The starting design was a nanobody posed against a bacterial MIP18 family-like domain-containing protein. All structures here are models, and the effects on binding are computed estimates that have not been tested by experiment.

Target: MKEDYSSLEDRIVSVLKRIYDPEIPVDIYELGLIYDIQVFHEKEVKIVMTLTTSNCPVADSLPIKVKEKVQSIEGIKKVDVILTFDPPWSREFMSEEARLELGML

Starting nanobody: QVQLVESGGGLVQAGGSLRLSCAASGSISNFFGNGWYRQAPGKQRELVATIISYAPPLYADSVKGRFTISRDNAKNTVYLQMNSLKPEDTAVYYCRHEALRGSEIIDYWGQGTQVTVSS

Co-folded model of the target and the binder:
Amino acid sequence: MKEDYSSLEDRIVSVLKRIYDPEIPVDIYELGLIYDIQVFHEKEVKIVMTLTTSNCPVADSLPIKVKEKVQSIEGIKKVDVILTFDPPWSREFMSEEARLELGML
Amino acid sequence: QVQLVESGGGLVQAGGSLRLSCAASGSISNFFGNGWYRQAPGKQRELVATIISYAPPLYADSVKGRFTISRDNAKNTVYLQMNSLKPEDTAVYYCRHEALRGSEIIDYWGQGTQVTVSS
């Protein structure tokens, strides 16, 4: 976590919470798809994320949506979204809020 | 250049405990992921535990409730506390750190530390 840009990170997280997985009715942040957010001094943002499965047919569209929504935040100049499946996503990455919403607790 | 140094391995009787440490040399901590993997003779390397910036720790089923991964960002060090050790935990344990360089994910691996659990 990059502590120097915590207020910008909070705004990025707020945007991510409004983006939903196409198959699971939970936003991608609470679902645990975001592995890291790195904010750099020149207002460049890098987001490391995953998908619930590596063979999802929308694998290209979700990272693009993330990039577009985060880049729309005032003050951000560049967003790179890096997709990884290592480690693969796990249900254990879901937040407590997400688990409650899905009735998994 | 980042270099990882594992320590804490050794010989222990079943039911015993060990704590592995993995210290990263370097002036920056831009790692988003840290993990422990193990490889027994004749087997594939397998994930034991991982800790990533924005998620709870993940454990292999075979070690849940017995092993705990933790991270000290100030020391660039990741730990694996191994309790209730079993002979099947015998393996070389490798630490892994994941970082970004540009838009590329770069893996750093340690040399490995032997853990041997006798019955």

Residues are numbered sequentially along each chain, without an antibody numbering scheme. The binder's CDR2 lay against target Y35, D36 and F93, CDR1 met target D36, Q38 and V48, and CDR3 reached from target K46 across I82 to D86. In the framework, binder K64 formed a salt bridge with target E92. Each design added substitutions to the best binder so far, the incumbent, and was compared with it.

The first design was L58P+I105V. In CDR2, L58 had rested on target S90, E92 and F93, and in CDR3, I105 had covered target I82 and T84. The pair rendered the binder less potent in the prediction and was dropped. P58 kept only F93, V105 scarcely reached its partners, and binder Y54 lost a backbone hydrogen bond to target Y35. Both new side chains were probably too short, though their effects could not be separated.

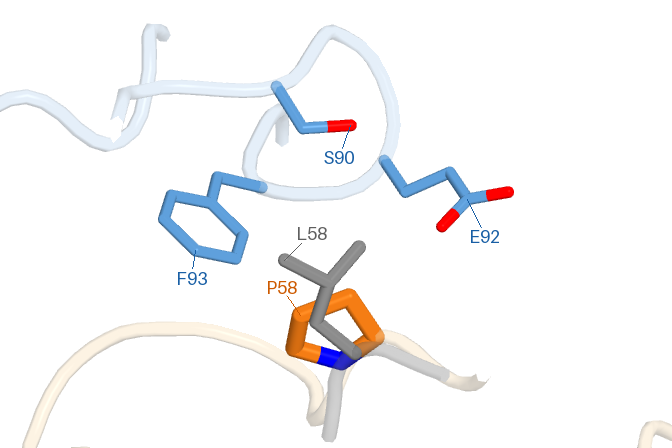
L58P beside target S90, E92 and F93, with the old side chain gray, the new one orange and target residues blue. Only one of the repeated predictions is pictured each time, with dashes for its possible hydrogen bonds; only those that persist from model to model count as bonds in the text.

Next came N30I+R96I. N30 of CDR1 had made a backbone hydrogen bond to target Q38, and R96 of CDR3 a salt bridge with target D86. Where these substitutions were made, predicted affinity fell sharply, and the starting design stayed. No reliable pose emerged, so there were no new contacts to read. Leaving the acidic D86 without its positive partner was one plausible cause.

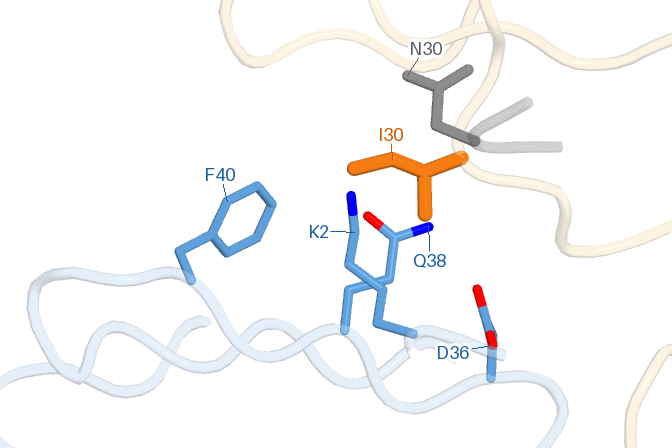
N30I, laid onto the earlier pose, near target D36, Q38 and F40.

F32V+S103F changed a CDR1 ring lying on target D36 and V48 and a CDR3 serine hydrogen-bonded to target D80. When it was applied, modeled binding went down, and it was discarded. V32 reached only V48, F103 leaned on D80 without a hydrogen bond, and binder N30 lost its bond to target Q38. A smaller residue at 32 and a nonpolar ring beside a carboxylate could each have contributed.

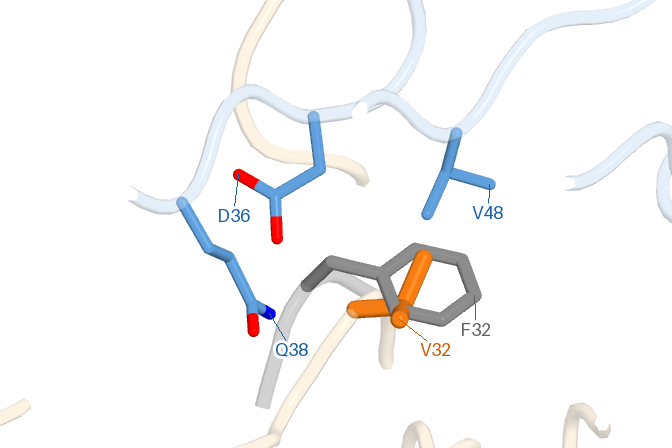
F32V near target D36, Q38 and V48.

F32W+S103V altered the same two residues, with their contacts to target D36, V48 and D80. It seemed to leave predicted affinity about where it was, so the incumbent stood. W32 kept the old contacts and spread onto target Y35 and P87, while V103 merely rested against D80. Either the serine's hydrogen bond mattered little or the larger ring made up for it.

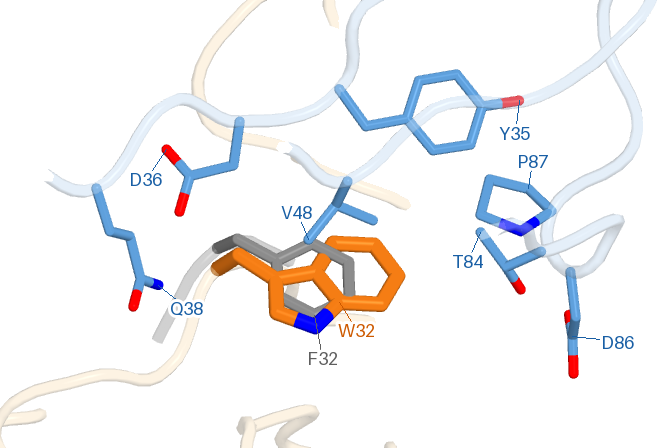
F32W among target Y35, D36, V48 and P87.

L100S+G102A fell within CDR3, where L100 had sat on target K46, V48 and I82 and G102 had grazed K46. Once both were in the sequence, expected affinity was lower, and neither was kept. S100 hydrogen-bonded to target Q38 and the A102 backbone to K46, but binder N30 and S103 lost their own bonds. The new polar contacts apparently could not replace a leucine covering a hydrophobic patch.

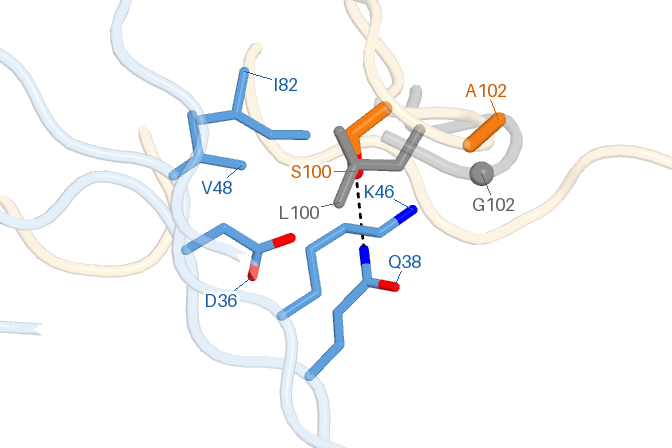
L100S+G102A near target Q38, K46, V48 and I82.

P56M+G102D replaced a CDR2 proline touching target F93 and the glycine at the edge of target K46. With the incumbent as the baseline, computed affinity held roughly level, and the pair was not adopted. M56 kept F93 and added a backbone hydrogen bond to it, but D102 formed no salt bridge with K46. Binder S103 gained a bond to K46 while N30 and Y54 lost backbone bonds, so gains and losses may have canceled.

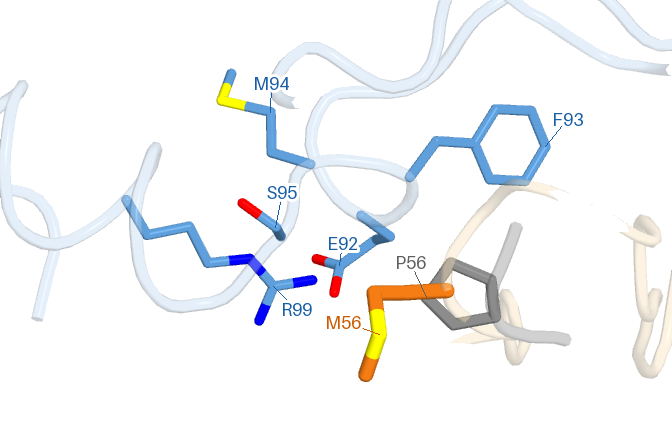
P56M beside target E92, F93 and M94.

Y54F+R96E involved the R96 salt bridge to target D86 and a CDR2 tyrosine that had lain among target Y29, Y35, D36 and I37, hydrogen-bonding to E9 and the Y35 backbone. It rendered the binder far less potent by prediction and was rejected. Again the model found no trustworthy pose. Glutamate would have set one negative charge against another at D86, and the loss of R96 was common to both collapses, although it was never tested alone.

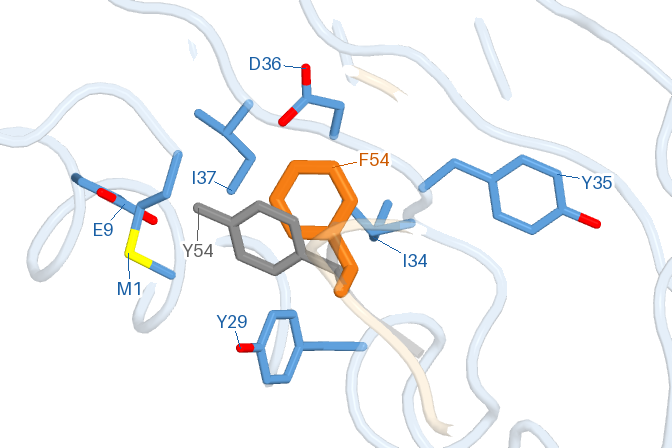
Y54F, laid onto the earlier pose, near target E9, Y29, Y35 and I37.

In N30R+A55T, the old asparagine had bonded through its backbone to target Q38, and the CDR2 alanine had touched target F93. Where this pair was introduced, predicted affinity climbed, and the design became the incumbent. R30 now lay against Q38, and T55 reached target Y35 as well as F93. Threonine may have filled space that alanine left between the rings, but the arginine could equally have helped.

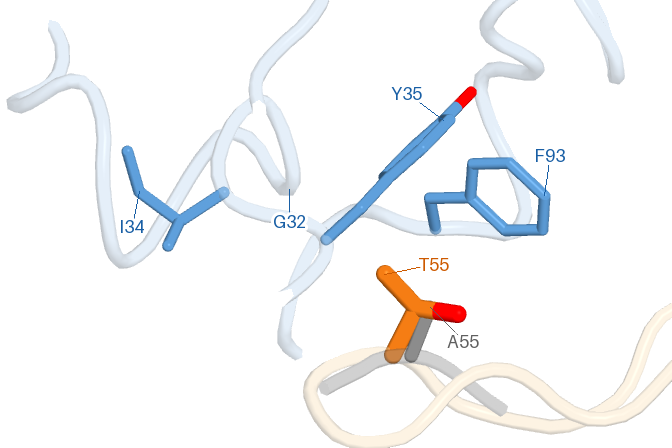
A55T near target G32, I34, Y35 and F93.

Y54I+L58T exchanged the tyrosine bonded to target E9 and the leucine spanning target S90, E92 and F93. When it was applied to the new incumbent, modeled binding dropped, and it was set aside. I54 kept most of its neighbors but lost E9, T58 no longer reached S90, and binder T55 slipped off target Y35. New hydrogen bonds from binder S53 to target Y35 and D36 evidently did not compensate.

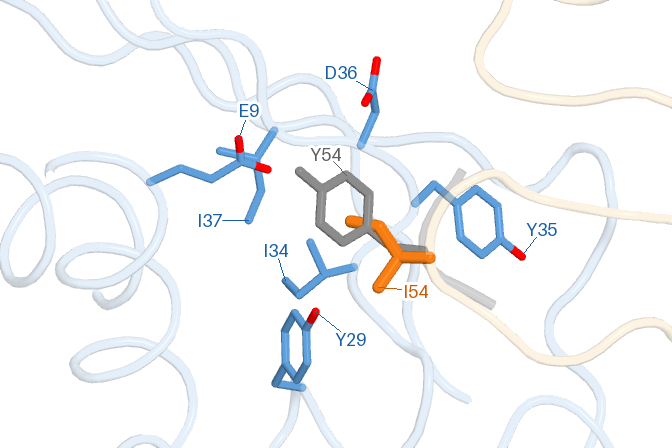
Y54I among target E9, Y29, I34, Y35, D36 and I37.

P56A+L58V shortened the proline on target F93 and the leucine on target S90, E92 and F93. It appeared to leave computed affinity lower, and the incumbent remained. A56 only brushed F93, and V58 lost S90. Every replacement of L58 had given up S90 and fared worse, which suggested that leucine's reach mattered, though each came with a second substitution.

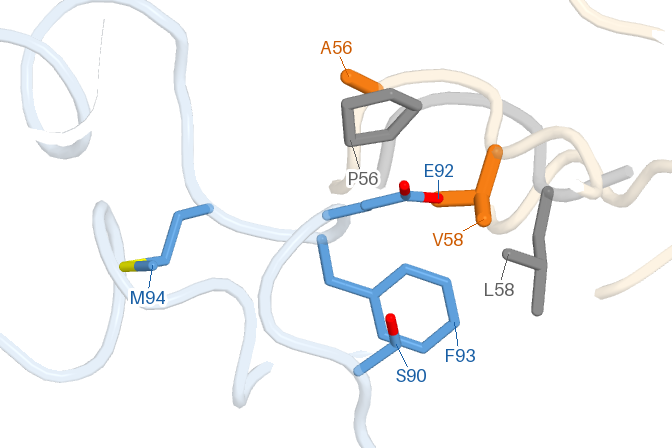
P56A+L58V near target S90, E92, F93 and M94.

I52L+E98Q changed a CDR2 isoleucine nestled against target Y35, P87 and F93 and a CDR3 glutamate lying close to the likewise negative target D86. With both in the sequence, expected affinity was higher, and they were carried forward. L52 touched the same residues as before, whereas Q98 hydrogen-bonded to the D86 backbone. Trading repulsion for a hydrogen bond was the likelier explanation, although a better fit by leucine could not be excluded.

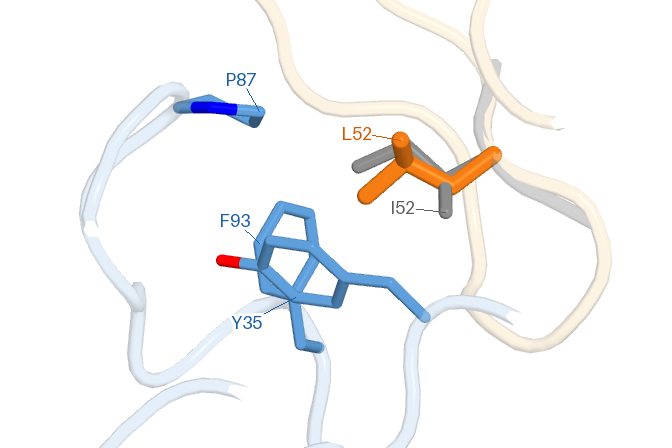
I52L against target Y35, P87 and F93.

L52I+S53D restored isoleucine at the contact with target Y35, P87 and F93 and replaced a serine that had only skimmed target Y35 and D36. Relative to the incumbent, it lowered predicted affinity and was not kept. I52 retained the same neighbors, but D53 placed a carboxylate next to D36. Charge repulsion was a reasonable suspect, perhaps compounded by the reversion.

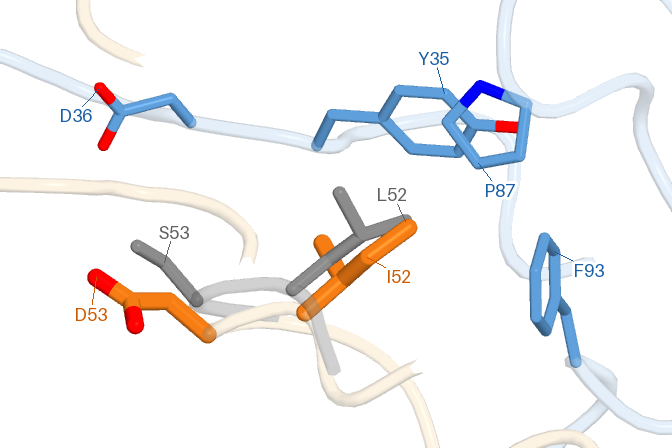
L52I+S53D near target Y35, D36, P87 and F93.

N34H+L52M paired a CDR1 residue that had no steady hold on the target with the leucine on target Y35, P87 and F93. It rendered the binder more potent in the model, and this design took over as incumbent. H34 still made no steady contact, and M52 kept Y35 and P87 but left F93. Binder S53 and Y54 both gained backbone hydrogen bonds with target Y35. Either substitution may have let CDR2 settle against that strand.

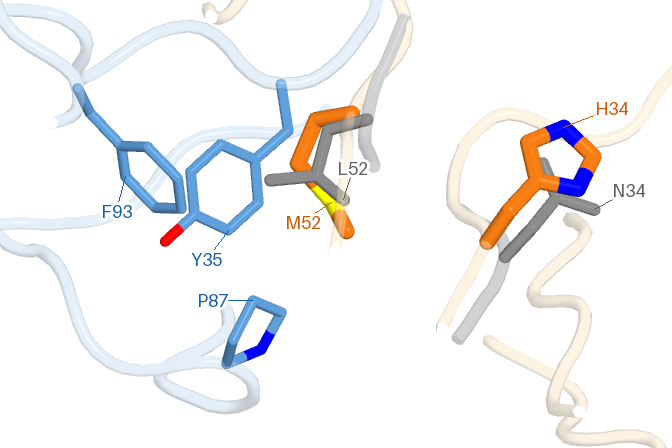
N34H+L52M with target Y35, P87 and F93.

M52Y+T55V replaced the methionine on target Y35 and P87 and the threonine on target Y35 and F93. Where it was made, predicted affinity was essentially preserved, and the incumbent was retained. Y52 touched only P87, V55 added target G32, and binder G102 gained a backbone bond to target K46. The CDR2 backbone bonds to Y35 disappeared, so they were either dispensable or offset by these gains.

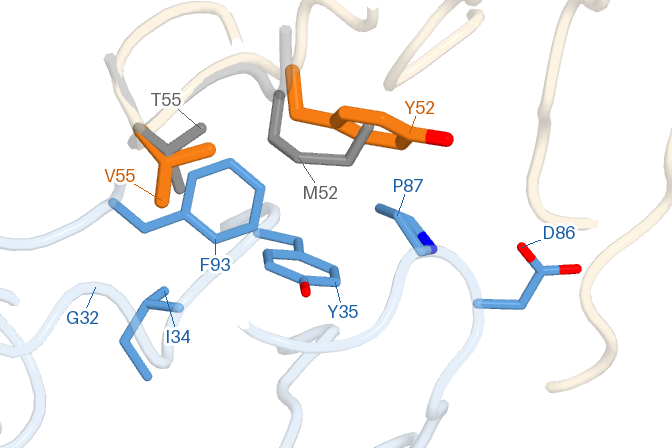
M52Y+T55V near target G32, Y35, P87 and F93.

P57K+L100P altered a CDR2 proline at the fringe of target E92 and the leucine on target K46, V48 and I82. When it was applied, computed binding went down, and it was discarded. K57 found no lasting partner, P100 traded I82 for target Q38, and the CDR2 backbone bonds to target Y35 were lost despite small gains elsewhere. As with serine at 100, uncovering I82 may have been costly.

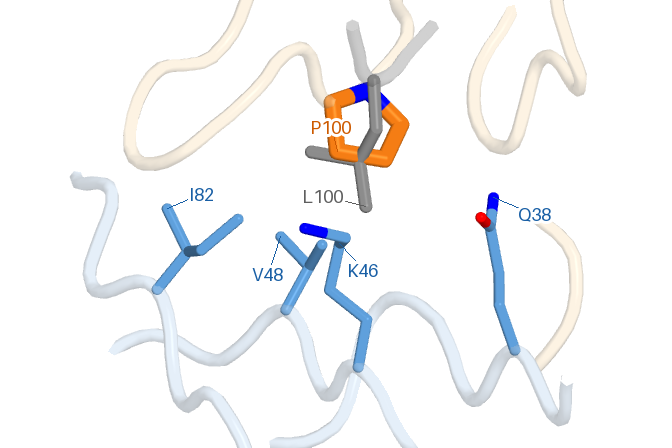
L100P near target Q38, K46, V48 and I82.

S53H+Y54M changed both residues backbone-bonded to target Y35, including the tyrosine that reached target E9 and Y29. It seemed to leave modeled affinity much as it was, so nothing was carried forward. Both backbone bonds survived, and H53 added contact with target D36. M54 lost Y29 and the hydrogen bond to E9 but still lay along Y35, D36 and I37, which may have been enough.

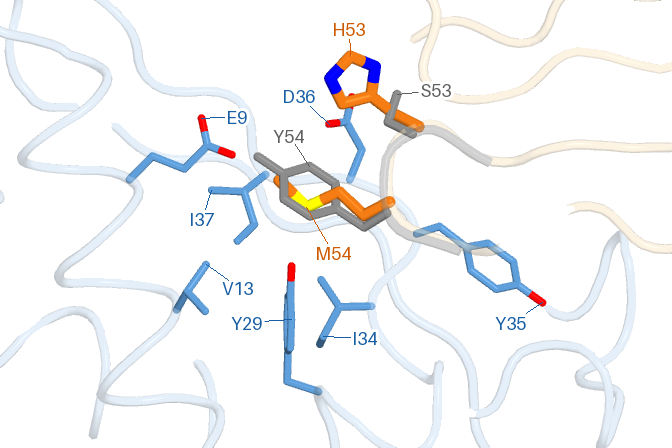
S53H+Y54M near target E9, Y29, Y35, D36 and I37.

Y54K+S103D put charges in place of the tyrosine bonded to target E9 and the serine now bonded to target K46 and D80. Once it was in the sequence, expected affinity was about unchanged, and the incumbent stayed. K54 formed a salt bridge with E9 but lost target Y29 and I37, while D103 bridged to K46 but sat near the negative D80. Each salt bridge came at a price that may have canceled its benefit.

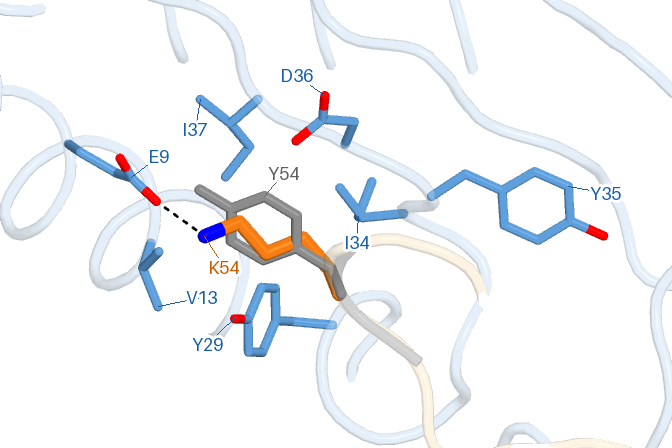
Y54K near target E9, Y29, Y35, D36 and I37.

F32Y+Y54F added a hydroxyl to the ring on target D36 and V48 and removed the one bonded to target E9. Measured against the incumbent in the model, it kept affinity near baseline and was not adopted. Y32 held the same contacts, and F54 lost the E9 hydrogen bond but kept its packing and backbone bond. This tolerance pointed to R96E as the main cause of the earlier collapse with Y54F, although the backgrounds differed.

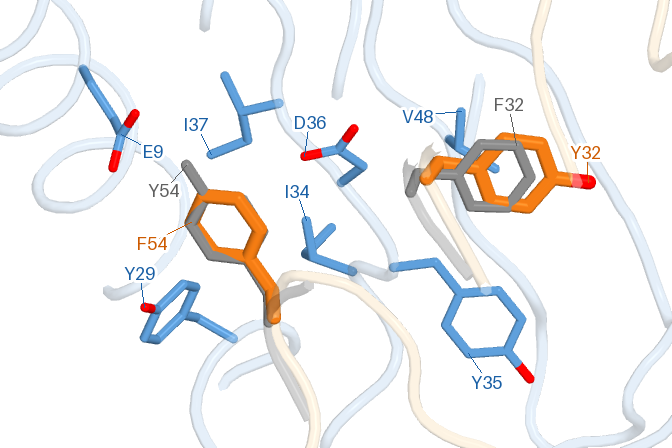
F32Y+Y54F near target E9, Y29, Y35, D36 and V48.

The best design overall carried N30R+N34H+I52M+A55T+E98Q and was predicted to bind far better than the start, with a confidently modeled interface.

Final nanobody: QVQLVESGGGLVQAGGSLRLSCAASGSISRFFGHGWYRQAPGKQRELVATIMSYTPPLYADSVKGRFTISRDNAKNTVYLQMNSLKPEDTAVYYCRHQALRGSEIIDYWGQGTQVTVSS

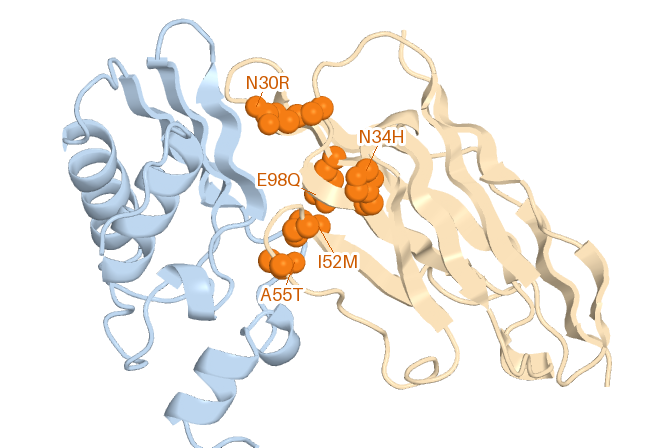
The final complex, with the target pale blue, the binder pale orange and side chains that differ from the start as orange spheres.

The predictions favored a binder that met the acidic target D86 with arginine at 96 and a neutral amide at 98. They favored leucine at 58 across target S90, E92 and F93, leucine at 100 over target V48 and I82, and an aromatic ring at 32 on target D36 and V48. Around target Y35, P87 and F93, the preferred CDR2 had methionine at 52 and threonine at 55, accompanied by R30 and H34 in CDR1. Position 54 accepted aromatic or long, flexible side chains that kept the backbone bond to Y35, whereas the design with isoleucine there fared worse. Since substitutions came in pairs, these individual preferences remained inferences. The models argued against removing R96, shortening the hydrophobic side chains at 32, 58 or 100, and placing an acidic residue at 53, 96 or 98, beside target D36 or D86.